Nanobody variants against the transcriptional activator TipA

The starting design is a 123-residue nanobody modelled against a mostly helical surface of TipA, a bacterial HTH-type transcriptional activator.

Target sequence: MTSTHYRIGALAQLAGVTVRALHHYDQVGLLVPSGRSARNYRLYTRDDLLRLQQILLGRELGMSLEDIRAMLDDPGFDHRRALLEQRRQLEARVEDTKRMINAIDAALGQLTTPGDIDMNPENLFDGFDPKPFEAEAKARWGDTTEYAEAARRTKRYDKAAWQQIHAEEAAIVSGLAALASAGTPPESAAARELAERHRLHIDRWYYPCSHTMHTRLAELYTADARFAAHFDKHGEGVATYVVAAIQHNAAQP

Starting nanobody: ELQLVESGGGLVQAGGSLTVSCAASGFFSSTDPVGWSRQAPGKERELVAMILIDGDAVYADTVEGRFTISRDNAKNTLYLQMNSLKPEDTAMYYCVAWLKRYSRGRRRYVAYWGQGTQVTVSG

Structure prediction before any mutation:
Amino acid sequence: MTSTHYRIGALAQLAGVTVRALHHYDQVGLLVPSGRSARNYRLYTRDDLLRLQQILLGRELGMSLEDIRAMLDDPGFDHRRALLEQRRQLEARVEDTKRMINAIDAALGQLTTPGDIDMNPENLFDGFDPKPFEAEAKARWGDTTEYAEAARRTKRYDKAAWQQIHAEEAAIVSGLAALASAGTPPESAAARELAERHRLHIDRWYYPCSHTMHTRLAELYTADARFAAHFDKHGEGVATYVVAAIQHNAAQP
Amino acid sequence: ELQLVESGGGLVQAGGSLTVSCAASGFFSSTDPVGWSRQAPGKERELVAMILIDGDAVYADTVEGRFTISRDNAKNTLYLQMNSLKPEDTAMYYCVAWLKRYSRGRRRYVAYWGQGTQVTVSG
């Protein structure tokens, strides 16, 4: 990923769209921010900007949001090839428009441009971000020793510490997602190693995390759709894969 | 379009060493996961080694201590150094790279596979 990122307001201004449109694209999963800041603001990368450009061009060409998604999500998608094809389609549309103008000159009709109705992005994220869970987490687990210890440790962390914590988690979870996408068994040595790194990551940064505690935590990952979605944003079935890897790793003692 | 081409396979005696390489052409992120998998006749494909997004590596139990994965980002090339080879290491070795693509409305890893290079360990 590039080091350059944009907040939603800056992206909206650069691309000539409303923040509301970007919220809608996020809501329907068409353009999901690549990350979040420490204060939970949406962060968009250069790759996200290129995807937005394709969304806007597809909309201008009269494609439905579903057709745009199918094009962008095709494993063979190439940005340069897409732009060349879109240019060809626009050239054909110019010729069709010239024919329509000639017909209108003869009959004085009205030219109608194809359009799609933007959904108003009134809804925020549905809870994929752990930050919206803070009040619920306190209510459900606030009496546990682990919650108290996590609260105590995390109170002391500065920006650099959070960057390190997120980078470590990202490497572990992305590795597990990659293994899942490749069909690697969750009982494999590689999957168990990453599950162990995940356990030690929690132990290091949040609270003492035994194998028993780790498997208990894993039960939340599939029992609550919001936690499952956190992992599944990296690939279909990733949450289930992670739980299995944690269970297999715990069975090794 | 990302394409992966393996090379360096061949016949080697048990106890010997061999390096296989994988050249990437097309867009290739220097930070996305990359790895090697292998498939022996009649067996399922097995992940051998993977470099994580932080540059650290994980290995299969059967090769740990004997194999080393590395990447050269300047050359867009992935390597697998195989030492102390055993007949059970005989397999087709596949390069795999993961890129994040939008799939079903979310950014997800998609695995890209090479065509493979044969490693045969006699003994």

All structures and outcomes here come from computational prediction, and none is measured. Residues are numbered sequentially along each chain, not by an antibody scheme.

In the nanobody's CDR2, Ile53 lies against the target's Ala170, Ala171 and Ser174, Asp54 against Ala171, and Met50 against Gly175 and Leu179. Leu52 and Val58 meet target Leu194, while Asp56 and the Ala57 backbone engage target Arg197. CDR1 Pro33 and CDR3 Trp98 share target Ala178, and CDR3 Arg108 and Tyr109 reach target His234. From the framework, Leu47 touches target Leu179 and Asp61 forms a salt bridge with target Arg192. Each variant is compared with the parent sequence, meaning the best design so far.

S103R, in CDR3, leaves the modelled interaction about the same. Neither serine nor arginine holds a lasting contact with TipA, so although the pose shifts, the added charge appears to find no partner. Ser103 stays.

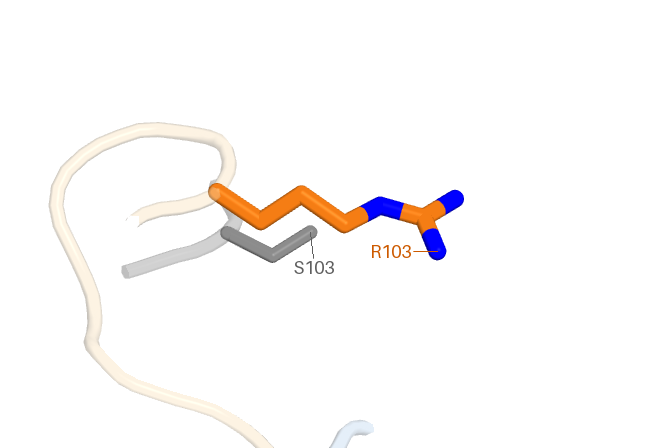
Close-up of S103R, with the old side chain in gray and the new one in orange; target residues, blue when shown, are too distant to appear. In every panel, a dashed line is a polar contact in that particular model; the text follows the consensus of the predictions, so the two can differ.

The CDR2 variant D54R is predicted to bind far more weakly. Aspartate rests against target Ala171, whereas with arginine the nanobody has no reliable placement. The longer side chain may not fit so close to the helix, though size and charge change together and cannot be separated. The parent sequence keeps Asp54.

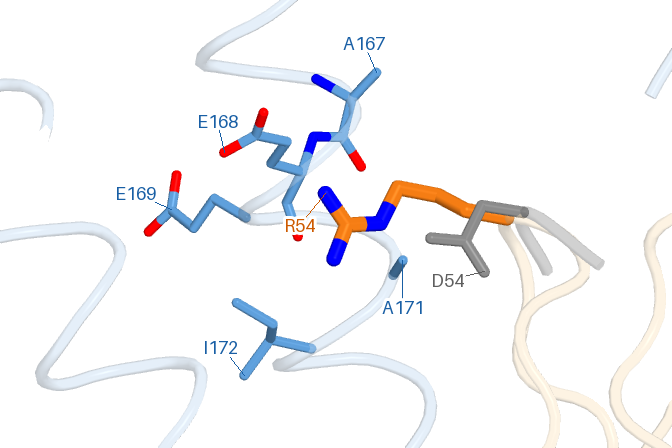
D54R laid onto the parent pose, beside target Ala167, Glu168, Glu169, Ala171 and Ile172.

With R107T in CDR3, predicted binding is essentially unchanged. Arginine only grazes target Lys233 and His234, and threonine does the same from a shifted pose. Length and charge seem to matter little at this edge, and the substitution is not kept.

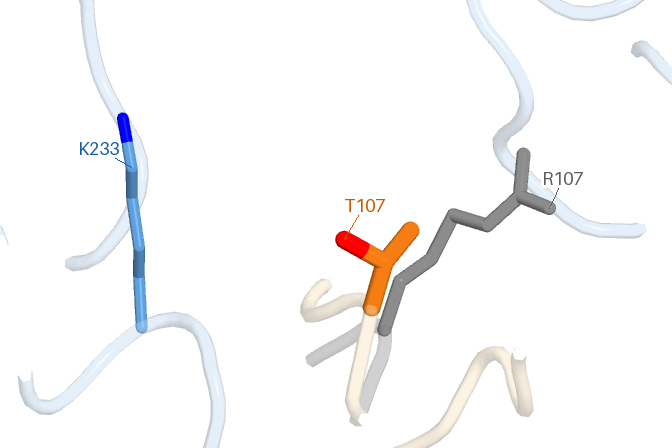
R107T near target Lys233.

A57D, in CDR2, makes the modelled interaction weaker. Alanine and aspartate both hydrogen-bond to target Arg197 through their backbone, so the new acid adds no salt bridge. The pose moves, but the contacts do not explain the loss. Ala57 is retained.

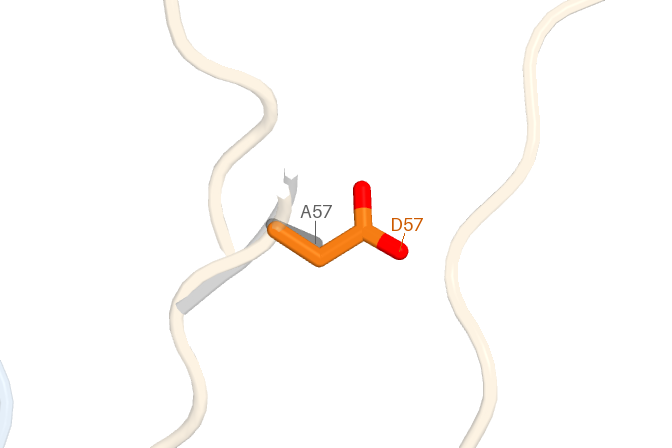
A57D, with no target residue near enough to be drawn.

The modelled interaction gets weaker with Y109T in CDR3. Tyrosine lies against target Ser174 and shares a backbone hydrogen bond with target His234; with threonine, the binding arrangement becomes uncertain. A short, branched side chain probably cannot cover the helix as the aromatic ring does. Tyr109 stays.

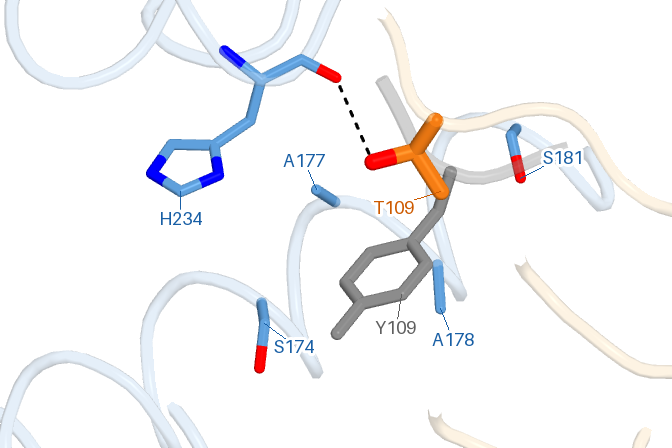
Y109T among target Ser174, Ala177, Ala178, Ser181 and His234.

L52S, in CDR2, is predicted to bind much more weakly. Leucine makes a hydrophobic contact with target Leu194, and the serine variant cannot be placed with confidence. A small polar group likely leaves that nonpolar patch poorly covered. The variant is dropped.

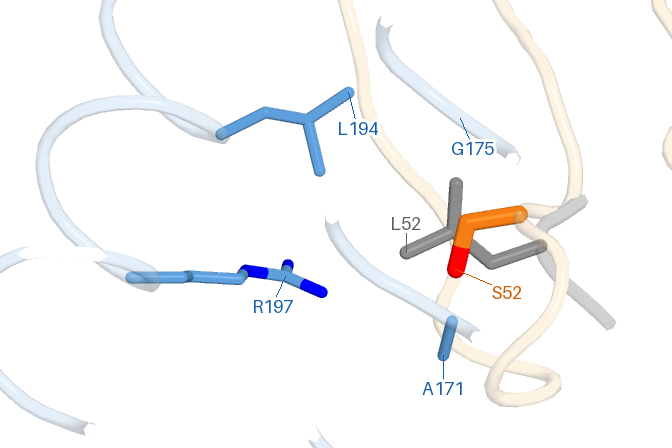
L52S laid onto the parent pose, with target Ala171, Gly175, Leu194 and Arg197.

G105I, in CDR3, makes no appreciable difference to predicted binding. The nanobody repositions, but isoleucine, like glycine, forms no consistent contact with the target. Extra hydrophobic surface presumably earns little unless it settles against something. Gly105 remains.

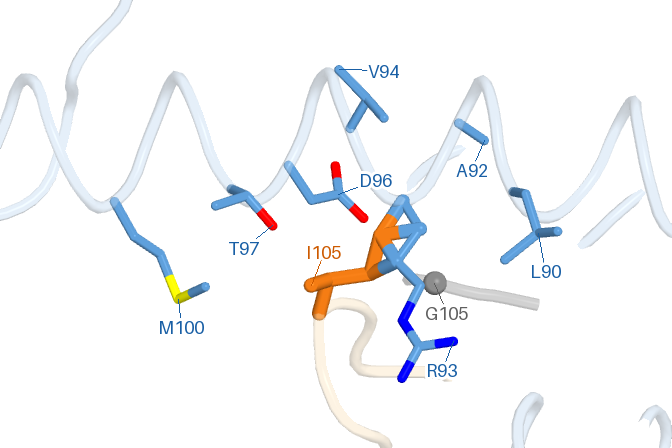
G105I near target Leu90, Arg93, Asp96, Thr97 and Met100.

For I53H in CDR2, the modelled interaction gets far weaker. Isoleucine covers target Ala170, Ala171 and Ser174, while histidine yields no dependable pose. These small residues offer a shallow, largely nonpolar helix face, which probably suits an aliphatic side chain better than a polar ring. Ile53 is kept.

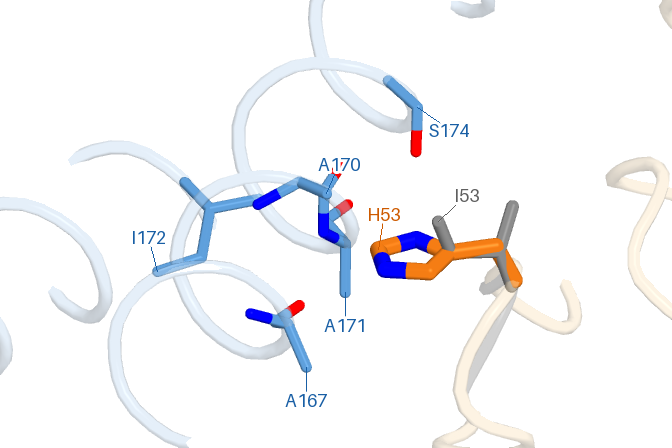
I53H laid onto the parent pose, with target Ala167, Ala170, Ala171, Ile172 and Ser174.

The L52V variant is predicted to bind far more weakly. The CDR2 leucine's contact with target Leu194 gives way to an uncertain placement, even though valine is also hydrophobic. Together with L52S, this suggests that the position needs leucine's reach and shape as well as its nonpolar character. Leu52 stays.

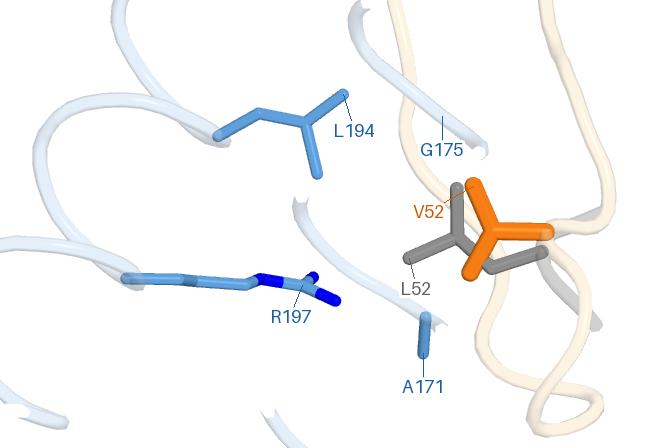
L52V laid onto the parent pose, with target Ala171, Gly175, Leu194 and Arg197.

With R108E in CDR3, the modelled interaction gets stronger. Arginine lies along target His234, Gly235 and Glu236, where a helix ends in a loop; in the shifted pose, glutamate touches only Gly235. Reversing a charge in this arginine-rich CDR may ease repulsion near target Lys233, but no new salt bridge appears, and the contacts alone do not account for the gain. This variant becomes the parent sequence.

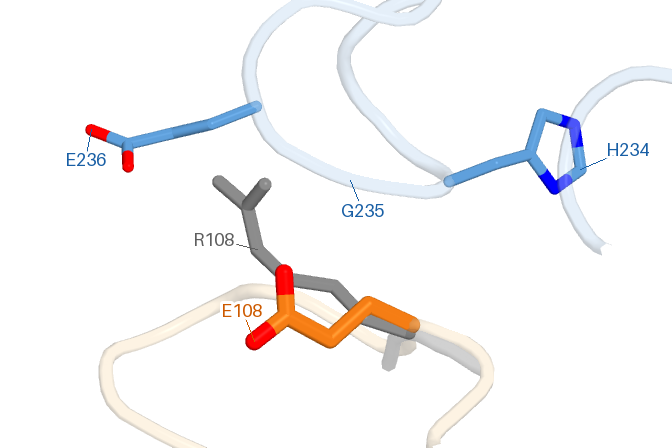
R108E beside target His234, Gly235 and Glu236.

D56S, in CDR2 of the new parent, is predicted to bind more tightly. The salt bridge from aspartate to target Arg197 becomes a hydrogen bond from serine, and nanobody Tyr109 gains a contact with target Ala177. Serine may keep the polar link at a lower cost of shedding water, or let the nanobody seat more closely. The parent sequence now carries R108E+D56S.

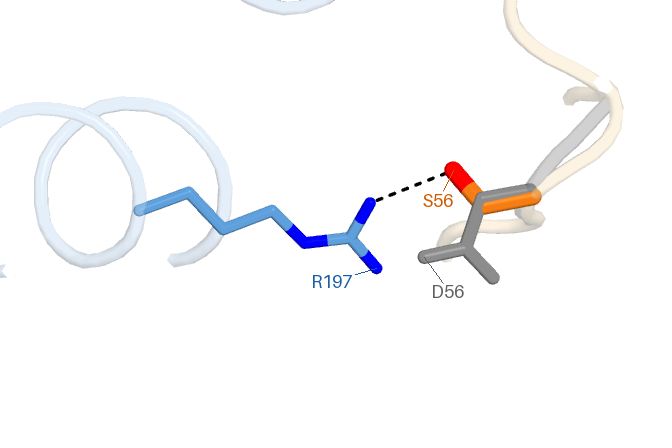
D56S beside target Arg197.

I53E, in CDR2, makes the modelled interaction much weaker. In an altered pose, glutamate still touches target Ala171 and hydrogen-bonds to Ser174, but isoleucine's contact with Ala170 is gone. As with histidine, a polar group seems a poor replacement for hydrocarbon over these alanines, even with a hydrogen bond in exchange. Ile53 remains.

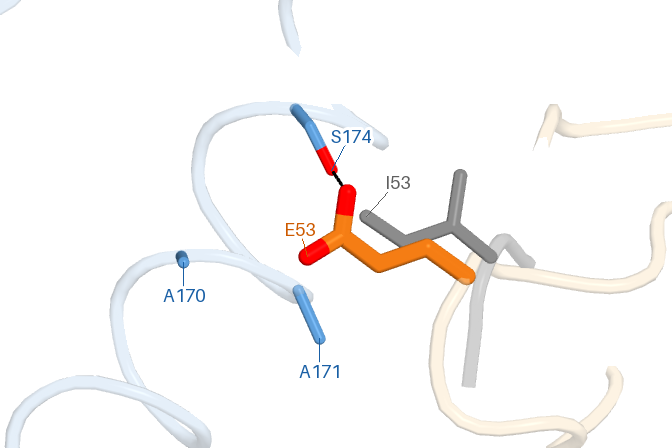
I53E against target Ala170, Ala171 and Ser174.

On the R108E+D56S parent, Y109T is predicted to bind far more weakly. Here the CDR3 tyrosine spans target Ser174, Ala177 and Ala178. Threonine gives up that packing and hydrogen-bonds to the backbone of target His234 instead. As the pose shifts, nanobody Ile53 loses target Ser174 and nanobody Arg106 loses target Glu236. The penalty is larger than on the starting design, perhaps because the ring now covers more of the helix. Tyr109 is retained.

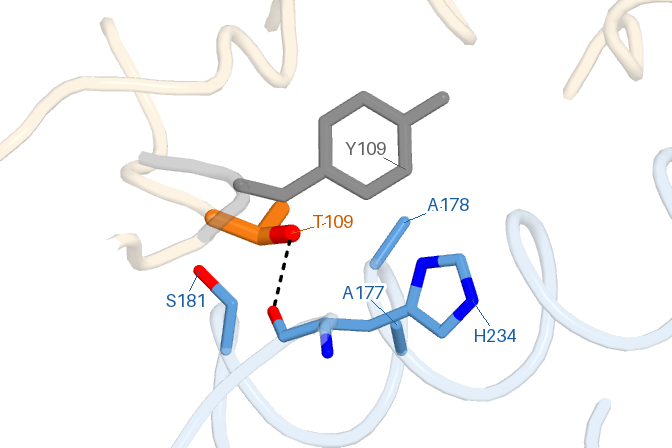
Y109T with target Ala177, Ala178, Ser181 and His234.

Predicted binding holds roughly level with R106L in CDR3. Arginine rests against target Lys233 and Glu236, whereas leucine, in a shifted pose, only brushes these and Asp232. The arginine's contacts therefore seem to contribute little. The parent sequence is unchanged.

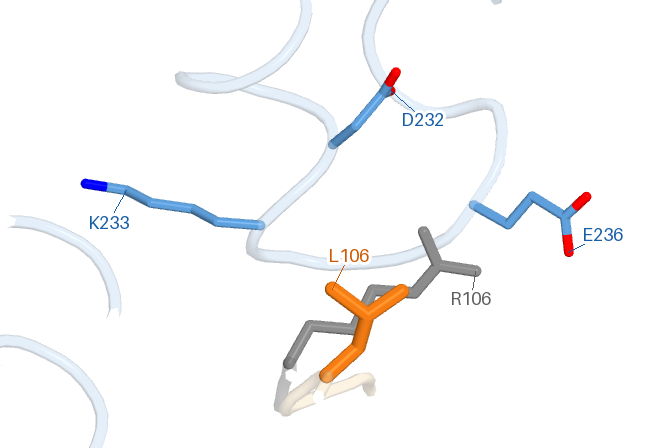
R106L near target Asp232, Lys233 and Glu236.

The best design overall is R108E+D56S, which has a confidently modelled interface and is predicted to bind far more tightly than the starting design.

Final nanobody: ELQLVESGGGLVQAGGSLTVSCAASGFFSSTDPVGWSRQAPGKERELVAMILIDGSAVYADTVEGRFTISRDNAKNTLYLQMNSLKPEDTAMYYCVAWLKRYSRGRREYVAYWGQGTQVTVSG

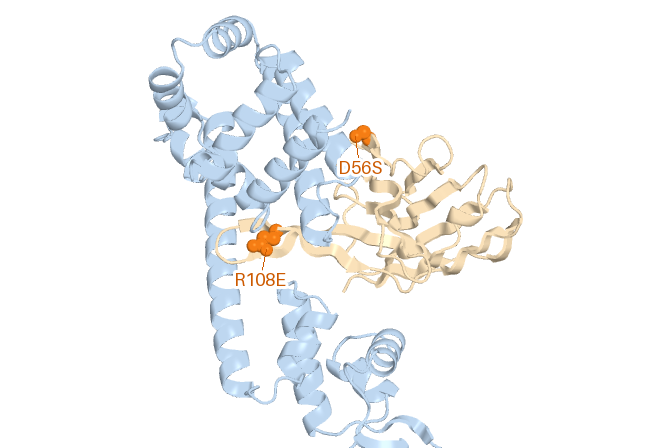
The final complex, with TipA in pale blue, the nanobody in pale orange, and its Ser56 and Glu108 side chains as orange spheres.

On this face of TipA, the predictions favor close, well-shaped packing against the helices. Among the positions tested, the interface depends on leucine at 52 to reach target Leu194, aliphatic isoleucine at 53 over target Ala170 and Ala171, and aromatic tyrosine at 109 across target Ser174, Ala177 and Ala178. Nanobody Pro33, Leu47, Met50, Val58, Asp61 and Trp98 make contacts in both the starting and final models, but their importance is untested.

Around that core, the predictions prefer a small, neutral hydrogen-bonding serine at 56 facing target Arg197, and glutamate over arginine at 108 beside target Gly235. They argue against shortening Leu52 or Tyr109, putting polar or charged residues at 53, and introducing arginine at 54 or aspartate at 57. The substitutions tried at CDR3 positions 103, 105, 106 and 107 are tolerated but bring no predicted gain.